# Editing a minibinder against Streptomyces Immunity protein 50

The target was Immunity protein 50 from Streptomyces, or possibly one domain of it.

Target sequence: MQWITLLNNPEGINAIYLQDPPDLHGVRIHEVSLQVEGPTLKLRFDLPAHPDHPPRKWLAQKYNTVQVELSFSGLKSISLSGFGTDISTDVSLTGEDGVNVKATSAGFHLQANATTAFVSKLSAYANEL

Starting minibinder: PRNMLMALFLGNVTEEEVRLLSMYFDSMSEEEFERLVDRAQEAPDEEIDRIRQAMIDEMRALQ

The two are predicted to dock like this:
């Protein structure tokens, strides 16, 4: 729950997780993107728990994995090193001087400070593995 | 209710577009809202994308 309280628009996630949303431990990173507009950092990853209140269409499709894209806007600083095709990391958000995000694992390091954080994409798919 | 619409319609949006979508949802009657939720539950992704863009365009035109 801690990380979701730092988002400007938590209501979409709160709709599909009536219990607390999962902590962001060992999440699989699919994309890290930097855009000069904002400036903005986008981080796209799978949530590590199944939704407990999914939309009916997700149930009909047998989707079991929620994917989110968090966008960090008004980016003030960023440090990014390492990158690869298989990133699993804890993701930590803290609310000091705006929003701070940190994700560090073997061979991957991301740390950033931004004015705001928001959900820019929320989707689901069937993960059979 | 409004939370479920946000879950169904978030996709590749900017911060401004999230704000515009929120404004659109805030302007809806309860009946309009329920119809949109029902429609979104049945719509393929391509239709969701068209509806999202139409809602954003409408709110942008009002600014």
């Amino acid at each position: 729950m801690q990380w979701i309280t730092l988002l400007n628009n938590p209501e979409g996630i709160n709709a599909i997780y009536l219990q607390d949303p999962p902590d962001l431990h060992g999440v699989r990173i699919h994309e890290v993107s930097l855009q000069v507009e904002g400036p903005t950092l986008k981080l796209r990853f799978d949530l590590p728990a199944h939704p407990d209140h999914p939309p009916r269409k997700w149930l009909a499709q047998k989707y079991n994995t929620v994917q989110v894209e968090l966008s960090f806007s008004g980016l003030k600083s960023i440090s990014l090193s390492g990158f690869g095709t298989d990133i699993s990391t804890d993701v930590s958000l803290t609310g000091e001087d705006g929003v701070n995000v940190k994700a560090t694992s073997a061979g991957f390091h991301l740390q950033a400070n931004a004015t705001t954080a928001f959900v820019s994409k929320l989707s689901a798919y069937a993960n059979e593995l | 209710p409004r939370n479920m619409l946000m879950a169904l319609f978030l996709g590749n949006v900017t911060e401004e577009e999230v704000r515009l979508l929120s404004m659109y949802f805030d302007s809806m009657s309860e009946e309009e809202f329920e119809r949109l939720v029902d429609r979104a539950q049945e719509a393929p992704d391509e239709e969701i994308d068209r509806i999202r863009q139409a809602m954003i365009d409408e709110m942008r035109a009002l600014q």

Nothing was measured at the bench, so every structure and every effect on binding described here is a computed prediction.

## 1. Q41E

Q41E was predicted to improve binding, and this mutant became the reference. In the binder's third helix, Gln41 had packed against target Arg56 and hydrogen-bonded to the backbone of Arg56 and Lys57. Glu41 kept those interactions and also reached target Pro55. Glutamate is nearly the same shape as glutamine, and its negative charge probably suited these basic neighbours, although no salt bridge from it appeared.

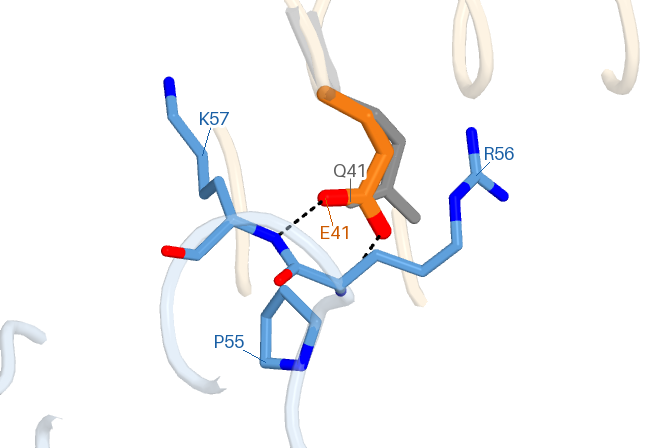
Q41E beside target Pro55, Arg56 and Lys57, with the old side chain in gray, the new one in orange and target residues in blue. The close-ups each come from a single predicted structure, whose polar contacts are dashed; the text goes by what most predictions agree on, which may be fewer bonds.

## 2. E41F

With E41F, the mutant ranked lower than the reference. The ring still lay against target Arg56, but it could not replace the hydrogen bonds, and the Pro55 contact went too. Binder Asp38 also lost its salt bridge to Arg56. New packing of binder Met4 on target His53 and Pro54 evidently did not compensate, and Glu41 stayed.

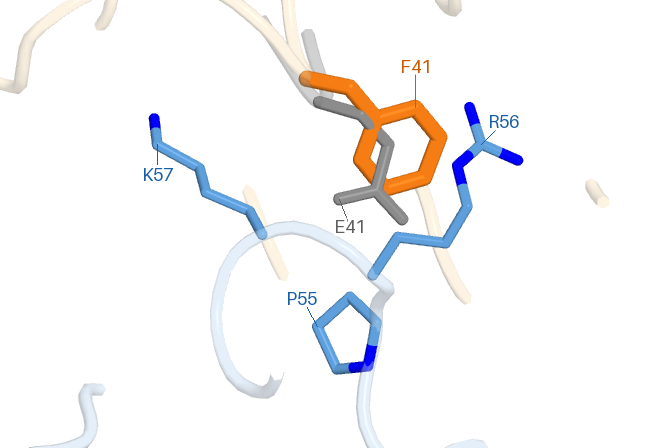
E41F with target Pro55, Arg56 and Lys57.

## 3. L10I and V13I

The mutant carrying L10I and V13I ranked about level with the reference and was not kept. Both positions lie in a binder loop that pairs with a target strand, backbone to backbone: residue 10 with Leu122 and residue 13 with Ser120. Those hydrogen bonds survived. Ile10 extended its packing from target Val119 and Leu122 to Ser120 and Lys121, but the broader contact brought no evident gain.

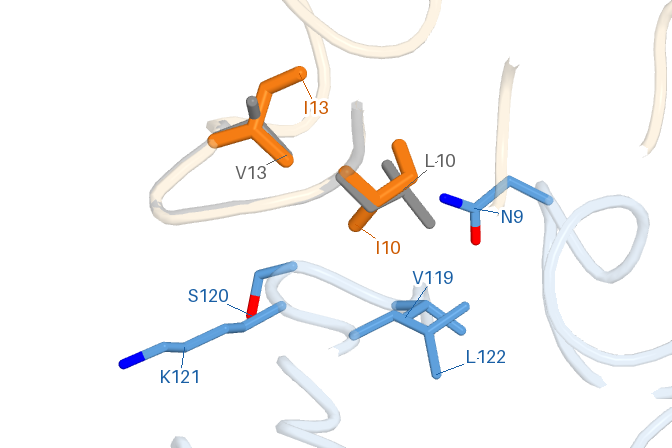
L10I and V13I with target Asn9 and Val119 through Leu122.

## 4. E41L and A43M

Together, E41L and A43M were predicted to diminish binding sharply. Leu41 only grazed the target's Pro55 to Lys57 stretch, which glutamate had gripped. Met43, in the loop after the third helix, kept alanine's backbone hydrogen bond to target Lys57, and binder Asp45 gained a salt bridge to that lysine. The contacts pointed toward position 41, though the pair could not separate the edits. Neither was retained.

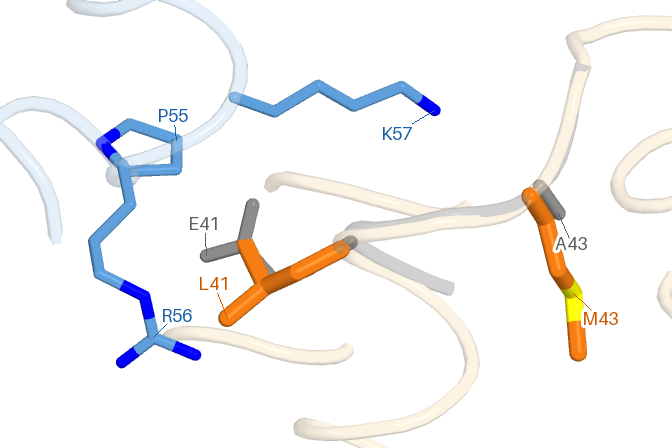
E41L and A43M with target Pro55, Arg56 and Lys57.

## 5. D38E

D38E left predicted binding essentially unchanged, so the reference stood. Asp38, in the binder's third helix, had formed a salt bridge with target Arg56, whereas the longer Glu38 found no stable partner. That bridge seemed to contribute little here, perhaps because water competes well for exposed charges.

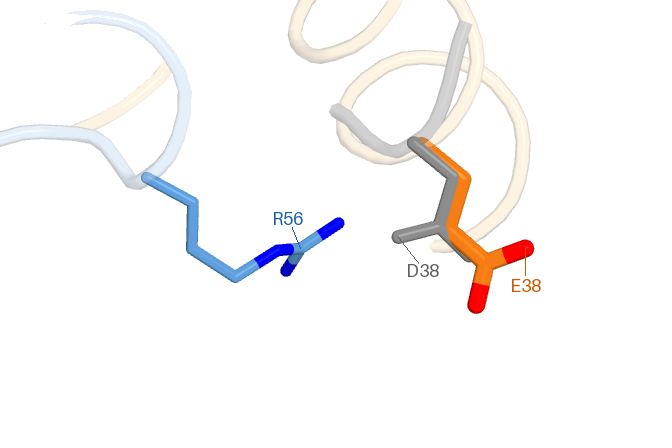
D38E with target Arg56.

## 6. L8E and L10M

Combining L8E with L10M gave a mutant that ranked far worse, and it was dropped. Glu8, in the binder's first helix, still touched target Pro55, but put a charge where leucine had offered a nonpolar surface. Met10 packed on target Val119, Lys121 and Leu122 but lacked the backbone hydrogen bond to Leu122. Binder Glu41 also lost its contact with Pro55 and its bond to the Arg56 backbone. Either edit could have unsettled the fit.

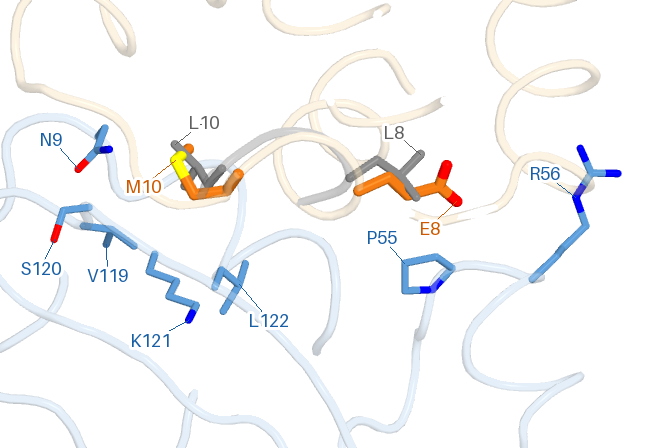
L8E and L10M with target Asn9, Pro55, Arg56 and Val119 through Leu122.

## 7. A7W and N12H

A7W with N12H was predicted to impair binding severely, and both were discarded. The mutant could not be placed reliably on the target, so it had no new contacts to interpret. In the reference, binder Ala7 sat against target Gly12, and binder Asn12 shared a backbone hydrogen bond with target Ser120. Alanine against glycine implies a close approach with little room for tryptophan, but the histidine may also have contributed.

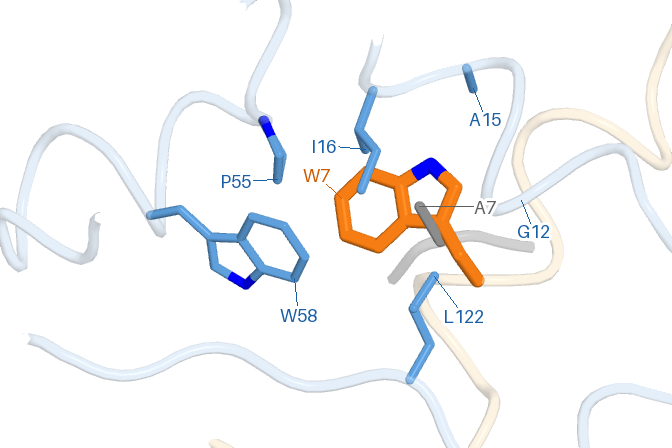
A7W with target Gly12, Ala15, Ile16, Pro55, Trp58 and Leu122.

## 8. A43V

On its own, A43V ranked worse, and alanine stayed. Valine made the same backbone hydrogen bond to target Lys57, so the contacts did not explain the decline. Its branching near the main chain may have fitted the binder loop less comfortably.

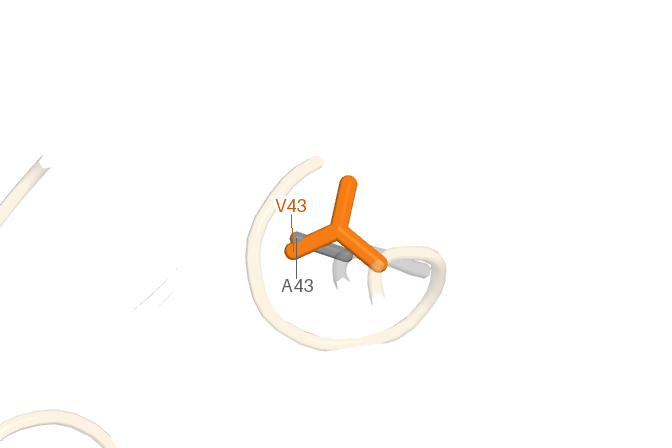
A43V, with no target residue near enough to be drawn.

## 9. E15S

Predicted binding diminished with E15S, which was not adopted. From the binder's second helix, Glu15 had hydrogen-bonded to target Asn8 and Thr116 while lying against Phe118. Serine preserved only the Phe118 contact. It can make hydrogen bonds too, but was presumably too short to reach these partners.

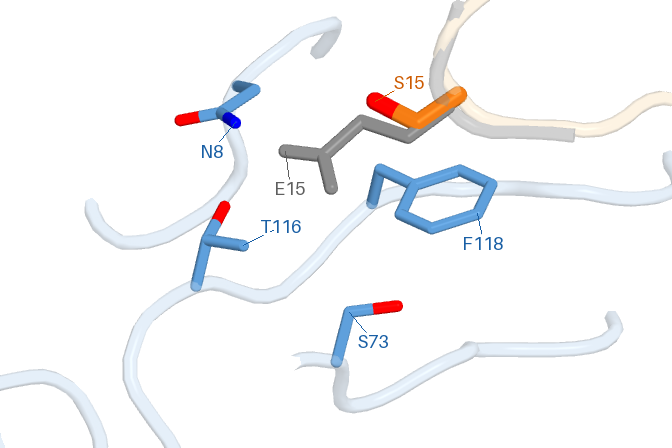
E15S with target Asn8, Ser73, Thr116 and Phe118.

## 10. N12E and E41R

The pairing of N12E and E41R ranked far lower and was set aside. No trustworthy arrangement of the complex emerged. Arg41 would have brought a positive charge toward target Arg56 and Lys57, where glutamate had been hydrogen-bonded, making repulsion a plausible cause. Glu12 could also have disturbed the binder loop's pairing with target Ser120.

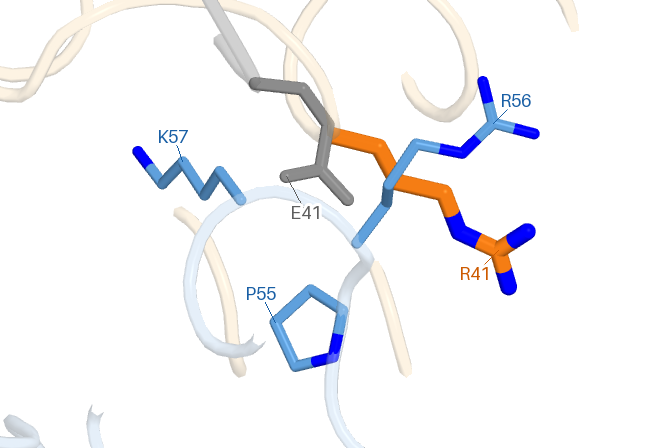
E41R with target Pro55, Arg56 and Lys57.

## 11. T14N and D38E

T14N together with D38E was predicted to boost binding, and this mutant became the reference, with Glu41 still in place. Binder Asn14, like the loop threonine it replaced, merely brushed target Phe118, while Glu38 this time held the salt bridge to target Arg56. Elsewhere, binder Arg2 gained packing on target Asn14 and Ala15 and a hydrogen bond to the backbone of that asparagine. Binder Glu15 lost its bond to target Asn8.

Since D38E alone had been neutral, the gain probably required T14N, either by itself or in combination. The effect looked indirect, perhaps a small change in how the binder sat.

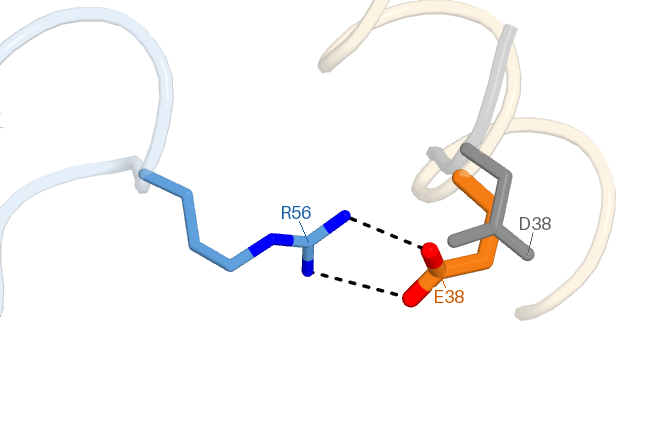
D38E with target Arg56.

## 12. E41V and A43L

Against the new reference, E41V plus A43L ranked much worse and was not kept. Val41 packed on target Arg56 and Lys57 without glutamate's hydrogen bonds, while Leu43 preserved the backbone bond to Lys57. Binder Arg2 lost its hold on target Asn14 and Ala15. Gains from binder Met4, Leu8 and Glu15, with target Pro54, Lys57 and Asn8 respectively, did not make up the difference. Losing glutamate fitted the earlier pattern, but Leu43 could have shared the cost.

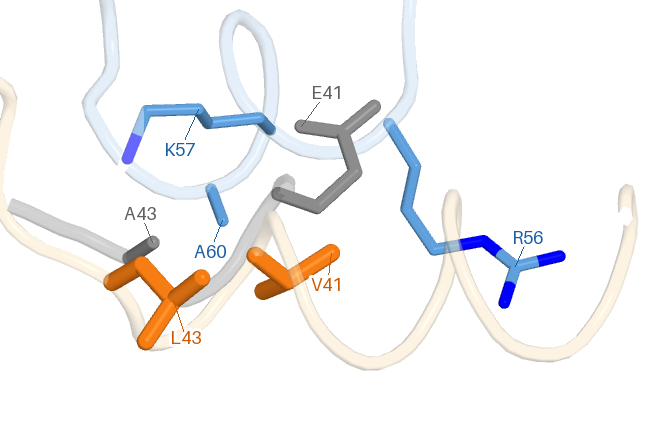
E41V and A43L with target Arg56, Lys57 and Ala60, the old binder overlaid on the new pose.

## 13. R2K

R2K was predicted to impair binding, so arginine remained. Near the binder's N terminus, Arg2 had hydrogen-bonded to the backbone of target Asn14 and Leu18 and packed against both residues and Ala15. Lysine made no lasting contact, and binder Asn3 lost its backbone bond to target Glu11. Positive charge alone was evidently insufficient; the flat guanidinium group, able to donate hydrogen bonds in several directions, probably mattered.

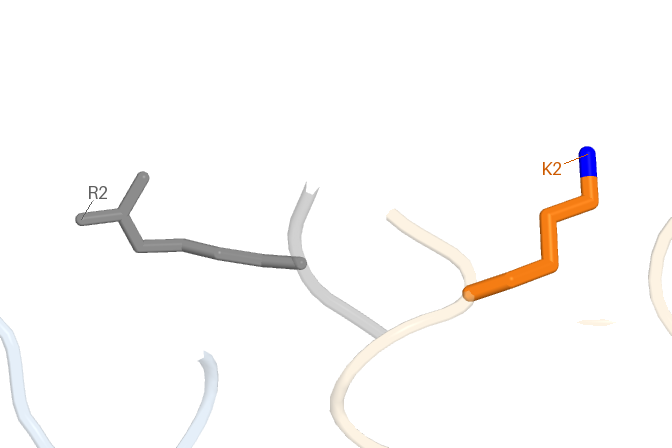
R2K, with the old binder overlaid on the new pose and no target residue near enough to be drawn.

## 14. E41N

The E41N mutant ranked far lower, leaving the reference unchanged. Asn41 still hydrogen-bonded to the backbone of target Arg56 and Lys57 and packed on Arg56, but it no longer reached Pro55. Binder Arg2 also came away from target Asn14 and Ala15. Those hydrogen bonds were therefore not enough. A shorter, uncharged side chain may have maintained them only by shifting the binder.

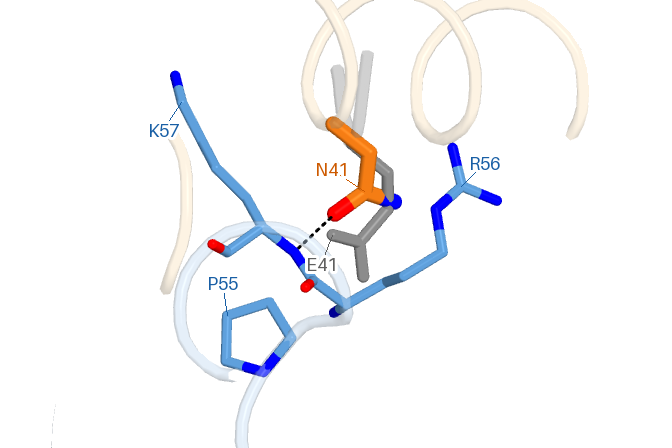
E41N with target Pro55, Arg56 and Lys57.

## 15. A40V and E42V

A large drop in predicted binding followed A40V and E42V, and neither was carried forward. Val40 lost alanine's backbone hydrogen bond to target Lys57, and Val42 lacked even glutamate's faint contact with target Arg56. Binder Leu8 and Asp45 picked up contacts with Lys57, but binder Arg2 released target Asn14 and Ala15. Valine is a poor helix former, so either edit might have distorted the end of the helix carrying Glu41.

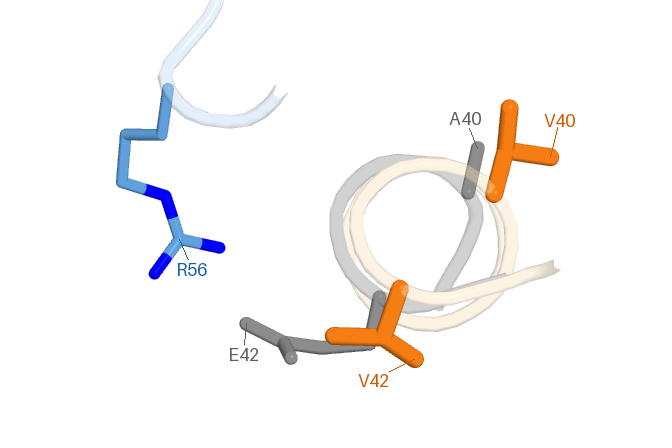
A40V and E42V with target Arg56.

## 16. N3A and E38I

N3A combined with E38I ranked much lower and was dropped. Ala3 still packed on target Glu11 but lost the backbone hydrogen bond to it, and neighbouring Arg2 lost target Asn14 and Ala15. Ile38 could not form the salt bridge with target Arg56. Losing that bridge had been harmless in mutant 5, which cast suspicion on N3A, but isoleucine might also have disturbed the helix.

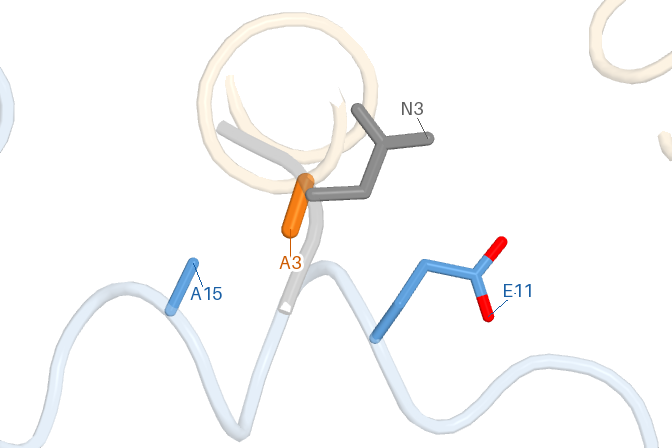
N3A with target Glu11 and Ala15.

## 17. P1M and A43M

With P1M and A43M, the ranking barely moved, and the reference was retained. Binder Pro1 had only skimmed target Glu11 and Asn14, whereas Met1 made a backbone hydrogen bond to Asn14. Met43 kept the backbone bond to target Lys57. Unless the edits offset each other, methionine was tolerated at position 43, suggesting that E41L caused most of the loss in mutant 4.

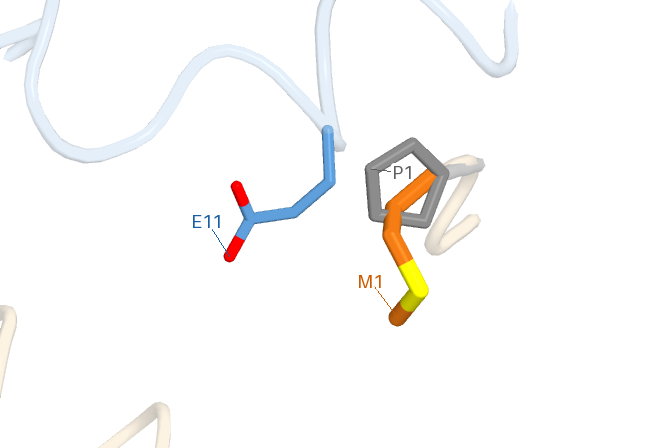
P1M with target Glu11.

## The final design

The best design was mutant 11, carrying T14N, D38E and Q41E. It ranked far better than the starting minibinder, and its interface was predicted with confidence.

Final sequence: PRNMLMALFLGNVNEEEVRLLSMYFDSMSEEEFERLVERAEEAPDEEIDRIRQAMIDEMRALQ

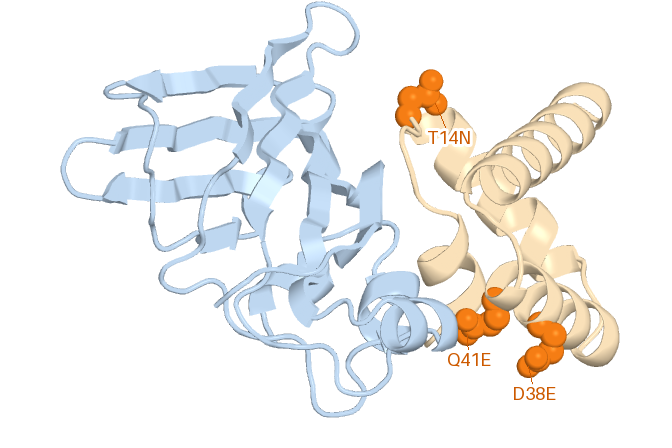
The final complex, with the target in pale blue, the binder in pale orange and the side chains that differ from the start as orange spheres.

## What the predictions favored

At the target's Pro55, Arg56 and Lys57, the predictions favored glutamate at binder position 41, apparently for its combination of reach, hydrogen bonding and negative charge. Glutamine, asparagine and phenylalanine all ranked lower, as did pairs containing leucine, valine or arginine there. Alanines at 40 and 43 supplied backbone bonds to Lys57, and mutants with valine at either position fared worse. An acid at 38 could bridge to Arg56, though that seemed secondary.

Around target Glu11 to Leu18, the preferred binder had arginine rather than lysine at position 2, with Asn3 bonded to the Glu11 backbone. Small Ala7 faced target Gly12, and nonpolar Met4 and Leu8 covered Pro55. Bulk at 7 and charge at 8 looked unfavorable, although each was tested only alongside another edit.

Along the target strand from Thr116 to Leu122, the predictions favored intact backbone pairing through binder residues 10, 12 and 13, with branched hydrophobic side chains tolerated at 10 and 13. Binder Asn14, paired with Glu38, seemed to help indirectly. Position 15 preferred a long polar side chain, with glutamate reaching target Ser73 and Thr116 in the final design. Throughout, extra nonpolar contact did not make up for losing these well-placed polar anchors.